# Editing a minibinder against Cas2

The target is the bacterial CRISPR-associated endoribonuclease Cas2.

Target sequence: MAQRLFHLACYDVAKPRRLKAALKLTRAYATGGQKSVHEIFLTAEERAALLADMALLLDPEEDRFLLLRLDPRSHVYTLGKAMQPADPDYFYVG

Starting binder sequence: SLEELKENLEEELEAIKPFSIETQAIALLALIRYYKRQFKKRGIEFPDYPEDEKYDLEMAEKYRAVLEEAVEKLKEEIKKENQ

Co-folded model of the target and the binder:
Amino acid sequence: MAQRLFHLACYDVAKPRRLKAALKLTRAYATGGQKSVHEIFLTAEERAALLADMALLLDPEEDRFLLLRLDPRSHVYTLGKAMQPADPDYFYVG
Amino acid sequence: SLEELKENLEEELEAIKPFSIETQAIALLALIRYYKRQFKKRGIEFPDYPEDEKYDLEMAEKYRAVLEEAVEKLKEEIKKENQ
Repeated sequence: MAQRLFHLACYDVAKPRRLKAALKLTRAYATGGQKSVHEIFLTAEERAALLADMALLLDPEEDRFLLLRLDPRSHVYTLGKAMQPADPDYFYVG
Repeated sequence: SLEELKENLEEELEAIKPFSIETQAIALLALIRYYKRQFKKRGIEFPDYPEDEKYDLEMAEKYRAVLEEAVEKLKEEIKKENQ
């Protein structure tokens, strides 16, 4: 059985249609949270699927998405405006 | 390790900065709840924080300050381990 790990999903989505879709997508996995921040338990496969679907959904020029894997080690996954070019490890503030 | 926990928290605090104030406040409060549990597991006292769930600039600043204080506490604990 693939282990589900704890993540925190954060997003700022500029358009109502994309916001509704983003909310629907994250609620499929969410165990807590409100508004633009959700607590989510994901396997590696579910995480990859979520990131792929979110990348198709979001506008890279207007939207931001951040997925923080908190257990067992922090990893930062970003999409949209939060996907800053060139920094090797994890996200930095622009 | 405590070093990893500290580095992770610092990374997460930086990652949230580009988001709207409302999203930052919500995310910071979620991080507070997570790290409070991590501190408890390790017998480390976590800083006090407001219980109000307000998502404005004032609260985002207060929540960030709490987590920055937690980083300082981790630095102290790391020094103890390295002795």

All structures and binding outcomes here are computed, and none has been checked by experiment.

## Variant 1

Would ordering p.Pro18Lys/p.Phe19Tyr/p.Tyr34Phe give me a better binder than the starting sequence, my first working design?

Prediction: No, a far worse one, with no reliable placement on the target. In the working design, loop residues Pro18 and Phe19 touch target Arg64, with Phe19 also covering Cys10, Tyr11, Asp12, Phe65 and Leu66. On helix 2, Tyr34 hydrogen-bonds to target Asp71 and the Leu70 backbone. Both patches change together, so no single edit can be blamed.

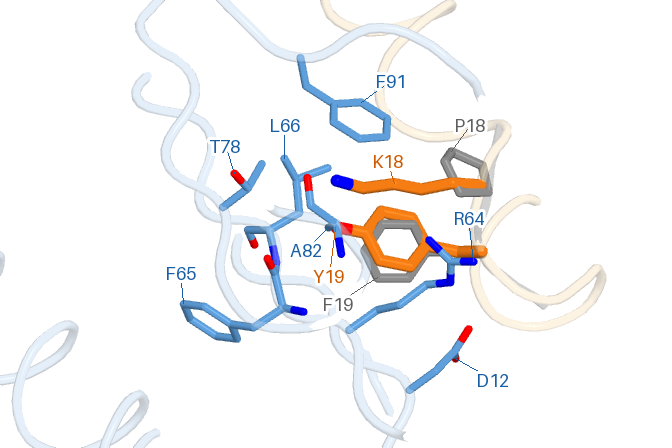
The p.Pro18Lys/p.Phe19Tyr edits overlaid on the earlier pose near target Asp12, Arg64 and Leu66, with old side chains gray, new ones orange and target residues blue. Dashes in these pictures mark polar contacts in a single prediction; the text goes by what most predictions agree on, which may be fewer bonds.

## Variant 2

What happens to binding if we go with p.Ala15Gly/p.Glu22Ile?

Prediction: It gets much weaker, and the binder's position becomes uncertain. Glycine removes the helix 1 methyl group resting on target Leu66 and may loosen that helix. Isoleucine cannot reproduce the salt bridge from Glu22, on helix 2, to target Lys35. Either loss could matter.

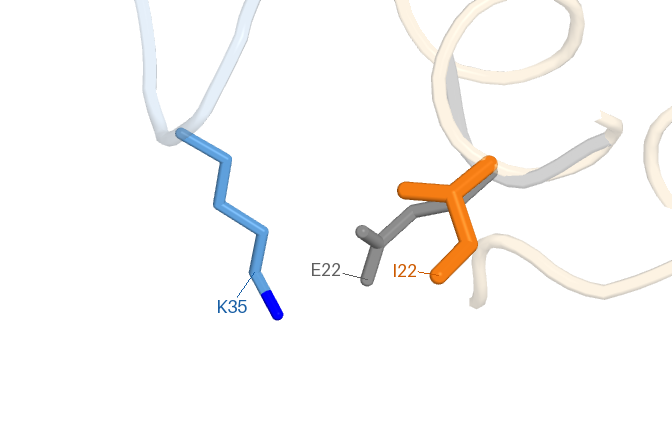
The p.Glu22Ile edit overlaid on the earlier pose beside target Lys35.

## Variant 3

If the binder carried p.Phe19Asn/p.Tyr34Phe, would its binding get stronger?

Prediction: No, it would weaken. Small, polar Asn19 only grazes target Asp12, Arg64 and Leu66, where the ring lay broadly. Phe34 stays against target Phe6, Leu70 and Asp71 but lacks tyrosine's hydrogen bonds. Helix 1 also loses contacts with target Leu66 and Leu68 while gaining others at Arg73.

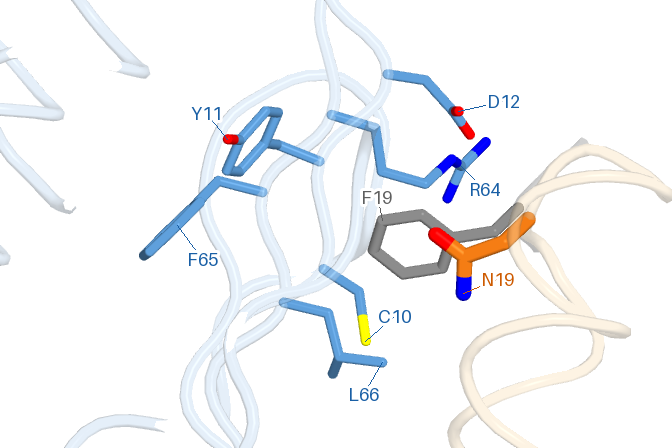
The p.Phe19Asn edit among target Cys10, Asp12, Arg64 and Leu66.

## Variant 4

Should I expect p.Ala15Leu/p.Phe19Tyr to leave binding intact, or change it?

Prediction: Leave it roughly intact. The longer Leu15 reaches target Val76 as well as Leu66. Tyr19 hydrogen-bonds to the target's Leu66 backbone but gives up Cys10 and Phe65, and binder Pro18 loses its backbone bond to Arg64. Gains and losses may cancel; the working design stays.

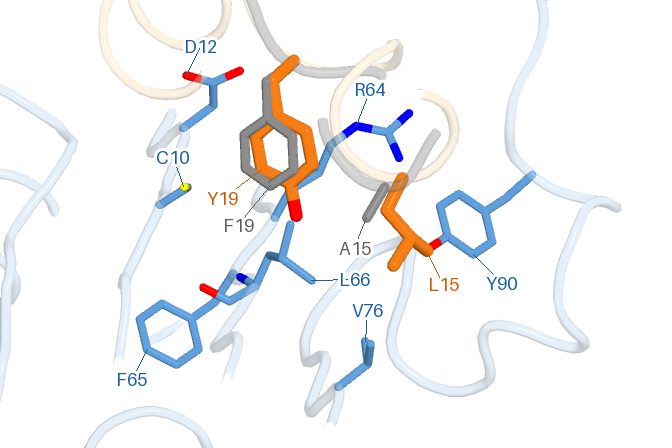
The p.Ala15Leu/p.Phe19Tyr edits near target Arg64, Leu66 and Val76.

## Variant 5

Would the p.Glu4Tyr/p.Pro18Asp/p.Tyr34Phe variant bind less well than the working design?

Prediction: No, it would bind better, and it becomes the working design. On helix 1, Tyr4 lies against target Arg73, where glutamate had no lasting contact. Asp18 keeps the backbone hydrogen bond to target Arg64 and puts a complementary charge nearby, while binder Phe19 gains Ala82. Phe34 still touches target Phe6 and Leu70 but forfeits both hydrogen bonds, so it may simply be tolerated.

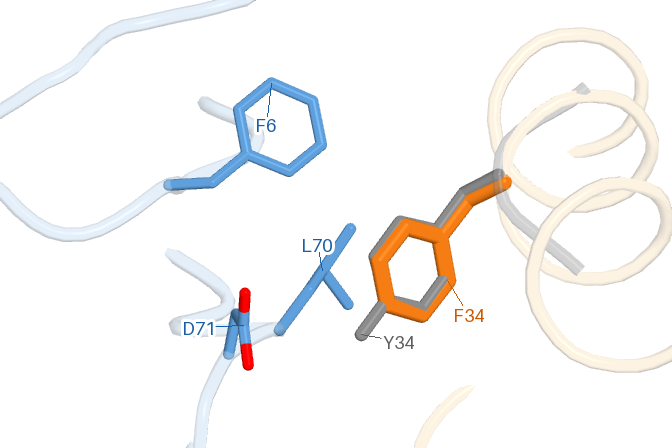
The p.Tyr34Phe edit beside target Phe6, Leu70 and Asp71.

## Variant 6

Would ordering p.Glu12Gln/p.Thr23Val give me a better binder than I have now?

Prediction: Yes, a better one, and both edits carry forward. On helix 1, Gln12 keeps glutamate's contacts with target Leu68, Leu70 and Ser74, and a neutral side chain may sit more comfortably beside leucines. On helix 2, Val23 trades threonine's hydrogen bonds to target Asp12 and Ser36 for nonpolar contact with Val37. Binder Glu11 also gains a hydrogen bond to Ser74.

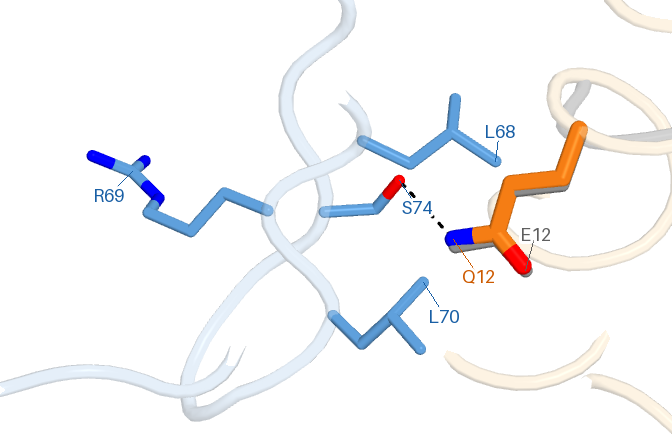
The p.Glu12Gln edit near target Leu68, Leu70 and Ser74.

## Variant 7

What happens to binding if we go with p.Lys17Leu/p.Ser20Ile/p.Ala27Tyr?

Prediction: It weakens sharply, and no dependable pose emerges. Lys17 on helix 1 had no persistent target contact. Loop residue Ser20 hydrogen-bonded to target Asp12 through both backbone and side chain, and isoleucine lacks the hydroxyl. Tyrosine may also be too bulky where Ala27, on helix 2, met target Val37.

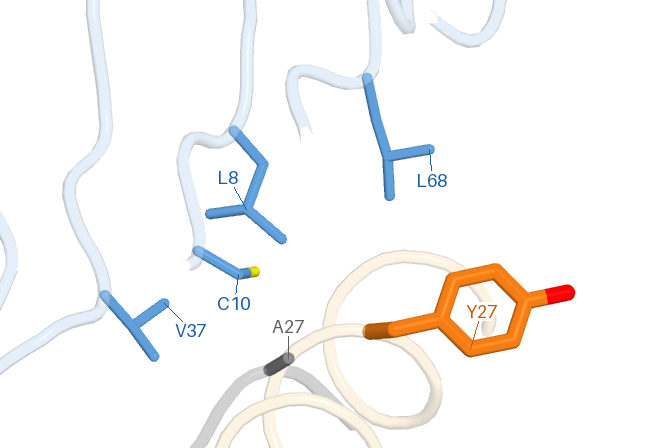
The p.Ala27Tyr edit overlaid on the earlier pose near target Leu8, Cys10, Val37 and Leu68.

## Variant 8

If the binder carried p.Tyr4Ser/p.Leu31Val, would its binding get stronger?

Prediction: No, it would weaken instead. Ser4 gives up tyrosine's light touch on target Arg73. On helix 2, Leu31 spanned target Leu8 and Leu70, whereas the shorter valine only brushes Leu8, probably leaving a gap in this nonpolar patch. Binder Glu11 also loses its bond to Ser74.

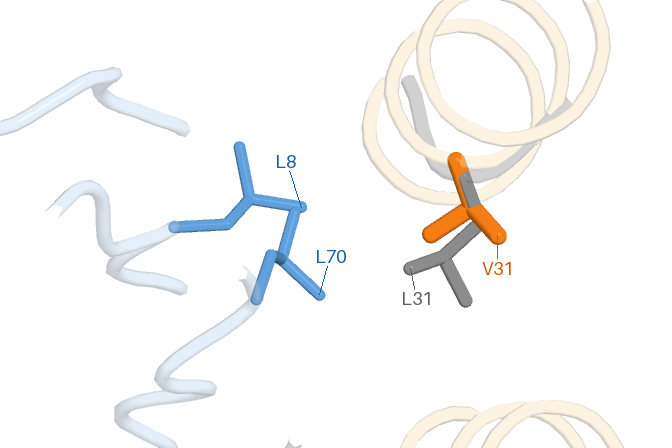
The p.Leu31Val edit beside target Leu8 and Leu70.

## Variant 9

Should I expect p.Glu14Phe/p.Ala15Leu/p.Ala27Val to leave binding intact, or change it?

Prediction: Change it, for the worse. Leu15 adds target Val76 and Val27 adds Cys10, but Phe14 on helix 1 finds no stable partner, where glutamate grazed Met83. Binder Glu11 loses target Ser74 and Val76, and Phe19 loses Phe65. The extra bulk may displace existing contacts.

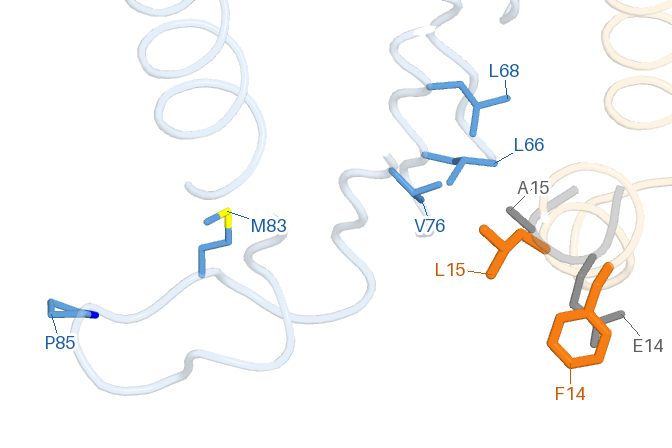
The p.Glu14Phe/p.Ala15Leu edits near target Leu66, Val76 and Met83.

## Variant 10

Would the p.Gln12Leu/p.Phe19His/p.Leu31Met variant bind less well than the working design?

Prediction: Yes, far less well. Leu12 keeps its neighbours but cannot hydrogen-bond to target Ser74. The smaller, more polar His19 bonds to target Asp12 yet leaves Cys10, Tyr11, Phe65 and Ala82. Met31 loses target Leu70 and scarcely meets Leu8. One new polar contact seems a poor trade for so much packing.

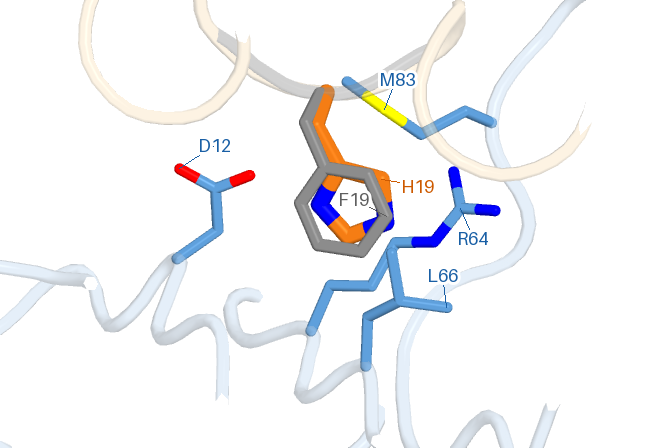
The p.Phe19His edit near target Asp12, Arg64 and Leu66, with the old binder overlaid on the new pose.

## Variant 11

Would ordering p.Glu11Met/p.Asp18Ala/p.Phe19Tyr give me a better binder than I have now?

Prediction: No, a much worse one. Met11 touches target Ser74 and Val76 without glutamate's hydrogen bond, and Ala18 loses the backbone bond to Arg64. Tyr19 bonds to the target backbone at Phe65 and Leu66 but leaves Cys10, Tyr11 and Ala82. Since Tyr19 was tolerated in variant 4, the accompanying edits probably contribute.

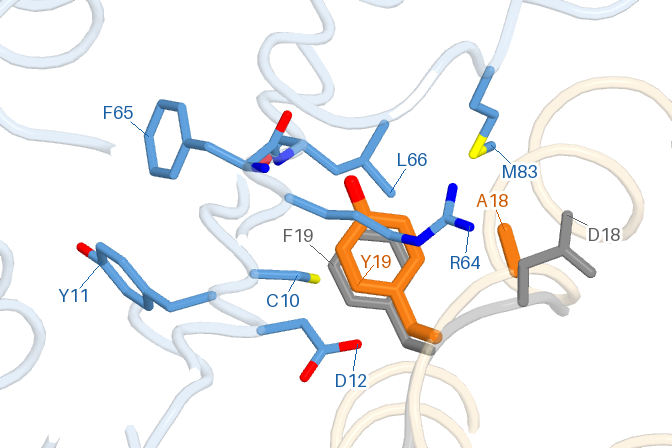
The p.Asp18Ala/p.Phe19Tyr edits near target Asp12, Arg64, Phe65 and Leu66.

## Variant 12

What happens to binding if we go with p.Glu11Gln/p.Phe34Ala?

Prediction: It drops steeply. Gln11 loses the hydrogen bond to target Ser74 and only skims Val76. Without a ring, Ala34 keeps target Leu70 but no longer reaches Phe6 or Asp71. Binder Leu31 also loses Leu8, suggesting that helix 2 is less well seated.

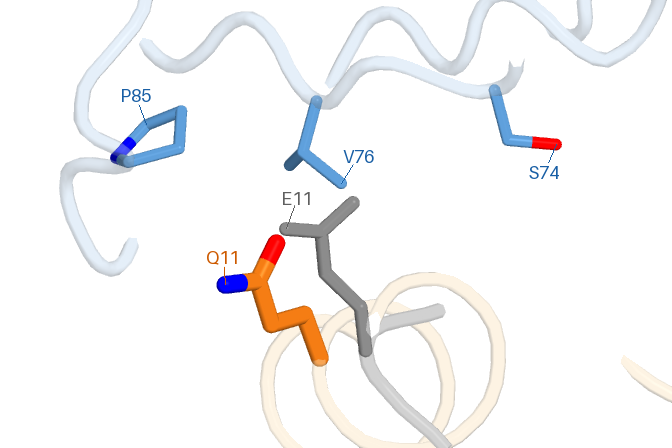
The p.Glu11Gln edit near target Ser74, Val76 and Pro85.

## Variant 13

If the binder carried p.Phe19His/p.Glu22Met/p.Phe34Ile, would its binding get stronger?

Prediction: No, it would weaken greatly, with no trustworthy pose. The edits replace the phenyl rings lying against target Leu66 and Phe6 and remove the charge paired with Lys35. Their separate costs cannot be told apart.

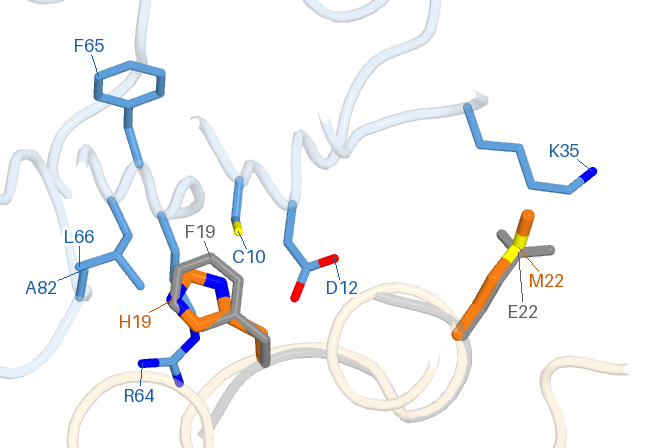
The p.Phe19His/p.Glu22Met edits overlaid on the earlier pose near target Asp12, Lys35 and Leu66.

## Variant 14

Should I expect p.Glu11Gln/p.Ile16Ala/p.Phe34Val to leave binding intact, or change it?

Prediction: Change it, much for the worse, leaving the binder's placement unresolved. Alanine shortens the helix 1 side chain that touched target Leu68, and Glu11, a partner of target Ser74, loses its charge. Valine probably cannot cover target Phe6, Leu70 and Asp71 as Phe34 did.

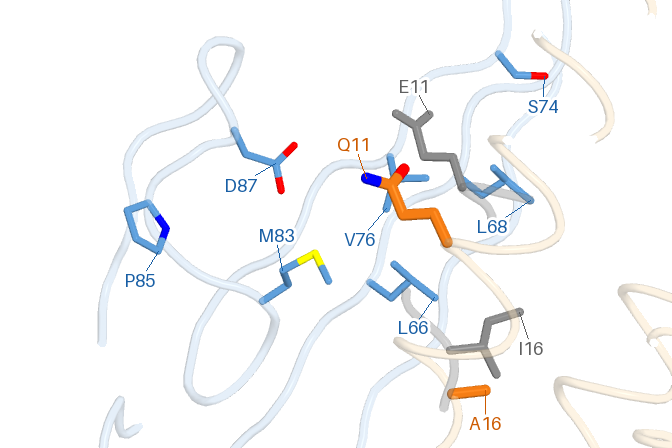
The p.Glu11Gln/p.Ile16Ala edits near target Leu68, Ser74 and Val76.

## Variant 15

Would the p.Asn8Gly/p.Phe34Tyr/p.Arg37Gln variant bind less well than the working design?

Prediction: No, it would bind far better, and it becomes the working design. Tyr34 keeps the ring contacts and restores hydrogen bonds to target Asp71 and the Leu70 backbone. Gly8 on helix 1 touches target Ser74 more lightly than asparagine did, Gln37 on helix 2 drops a faint contact with Phe6, and binder Glu14 gains Pro85. The restored hydroxyl is a plausible contributor, though no variant isolates it.

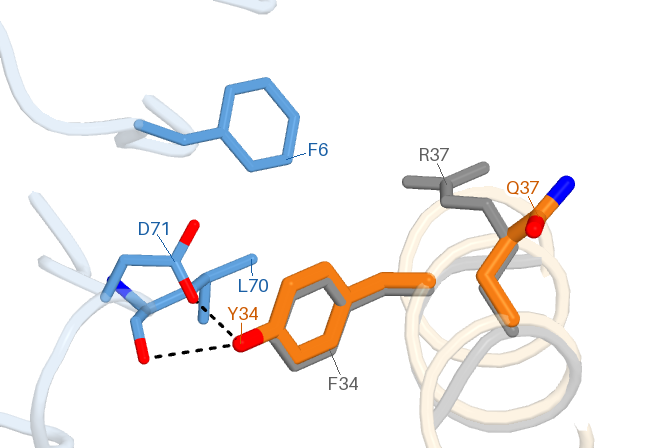
The p.Phe34Tyr/p.Arg37Gln edits near target Phe6, Leu70 and Asp71.

## Variant 16

Would ordering p.Glu14Asp/p.Ile16Val/p.Tyr34Lys give me a better binder than I have now?

Prediction: No, a far worse one. The shorter Asp14 loses target Pro85 and a hydrogen bond to the Ala86 backbone. Val16 settles against target Leu66, which isoleucine only brushed. Lys34 touches target Phe6 and Leu70 but loses both hydrogen bonds and, despite its charge, forms no salt bridge with Asp71. New bonds from binder Gln12 and Gln38 apparently cannot compensate.

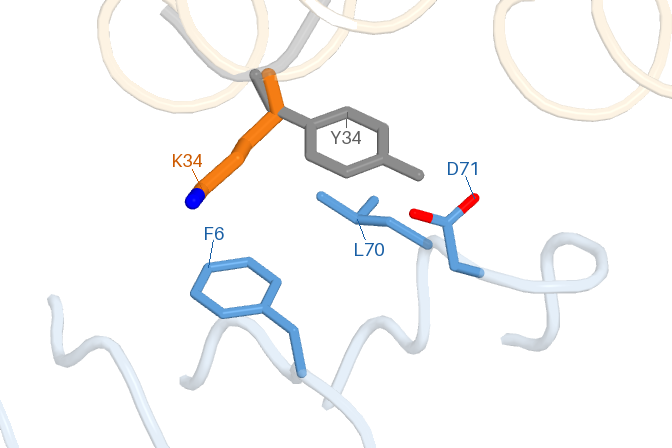
The p.Tyr34Lys edit beside target Phe6, Leu70 and Asp71.

## Variant 17

What happens to binding if we go with p.Val23Thr/p.Ala27Met/p.Tyr55Leu?

Prediction: It is roughly unchanged, so the working design stays. Thr23 exchanges target Val37 for Cys10 and a hydrogen bond to Asp12. Flexible Met27 keeps target Val37 and adds Leu8, Cys10 and Leu68, showing room beyond alanine. Loop residue Leu55 touches target Lys35 but loses tyrosine's hydrogen bond to Gln34. These changes may offset one another.

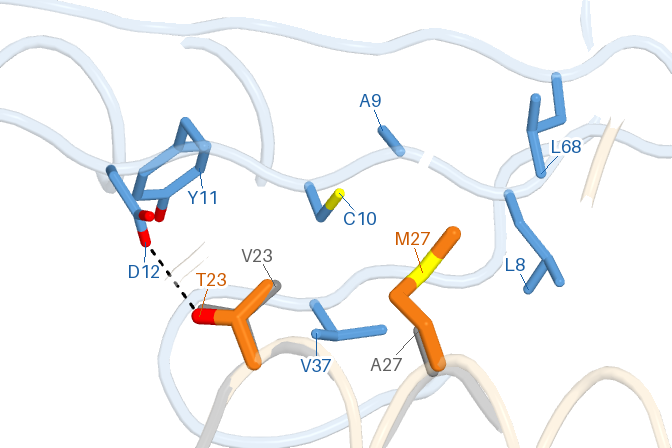
The p.Val23Thr/p.Ala27Met edits near target Leu8, Cys10, Asp12 and Val37.

## What Cas2 wants from a binder

The best design is variant 15, which carries p.Glu4Tyr/p.Asn8Gly/p.Glu12Gln/p.Pro18Asp/p.Thr23Val/p.Arg37Gln relative to the start and is predicted to bind far better.

Final binder sequence: SLEYLKEGLEEQLEAIKDFSIEVQAIALLALIRYYKQQFKKRGIEFPDYPEDEKYDLEMAEKYRAVLEEAVEKLKEEIKKENQ

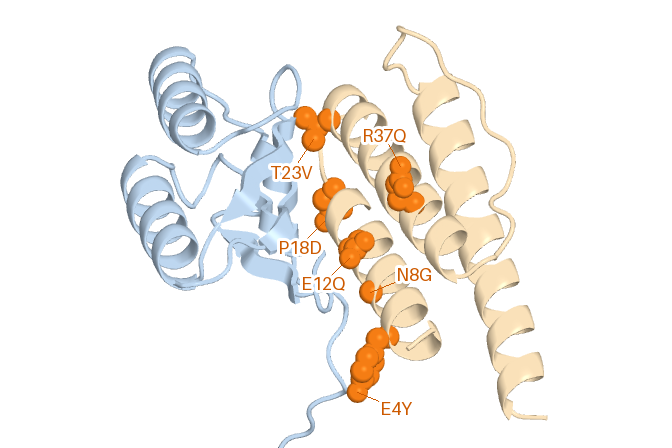
The whole final complex, with the target pale blue, the binder pale orange and side chains that differ from the start as orange spheres.

The predictions favor two aromatic anchors on the binder: Phe19 spread over target Cys10, Tyr11, Arg64 and Leu66, and Tyr34 against Phe6, Leu70 and Asp71, where its hydroxyl can hydrogen-bond. Between them, they favor nonpolar side chains on the target's strands: Ala15 on Leu66, Val23, Ile26 and Ala27 on Val37, and Ala30 and Leu31 on Leu8.

Around this core, the models favor polar partners. Binder Glu11 and Gln12 bond to target Ser74, Glu14 to the Ala86 backbone, Ser20 to Asp12 and Glu22 to Lys35. Tyr4 meets target Arg73, and the Asp18 backbone holds Arg64.

The predictions argue against small polar residues at binder position 19, nonaromatic residues at 34, replacing Leu31, and removing the acids at 11, 14 or 22. Extra bulk at 15 or 27 brings contacts without a predicted gain. Because every variant combines edits, these preferences remain inferences.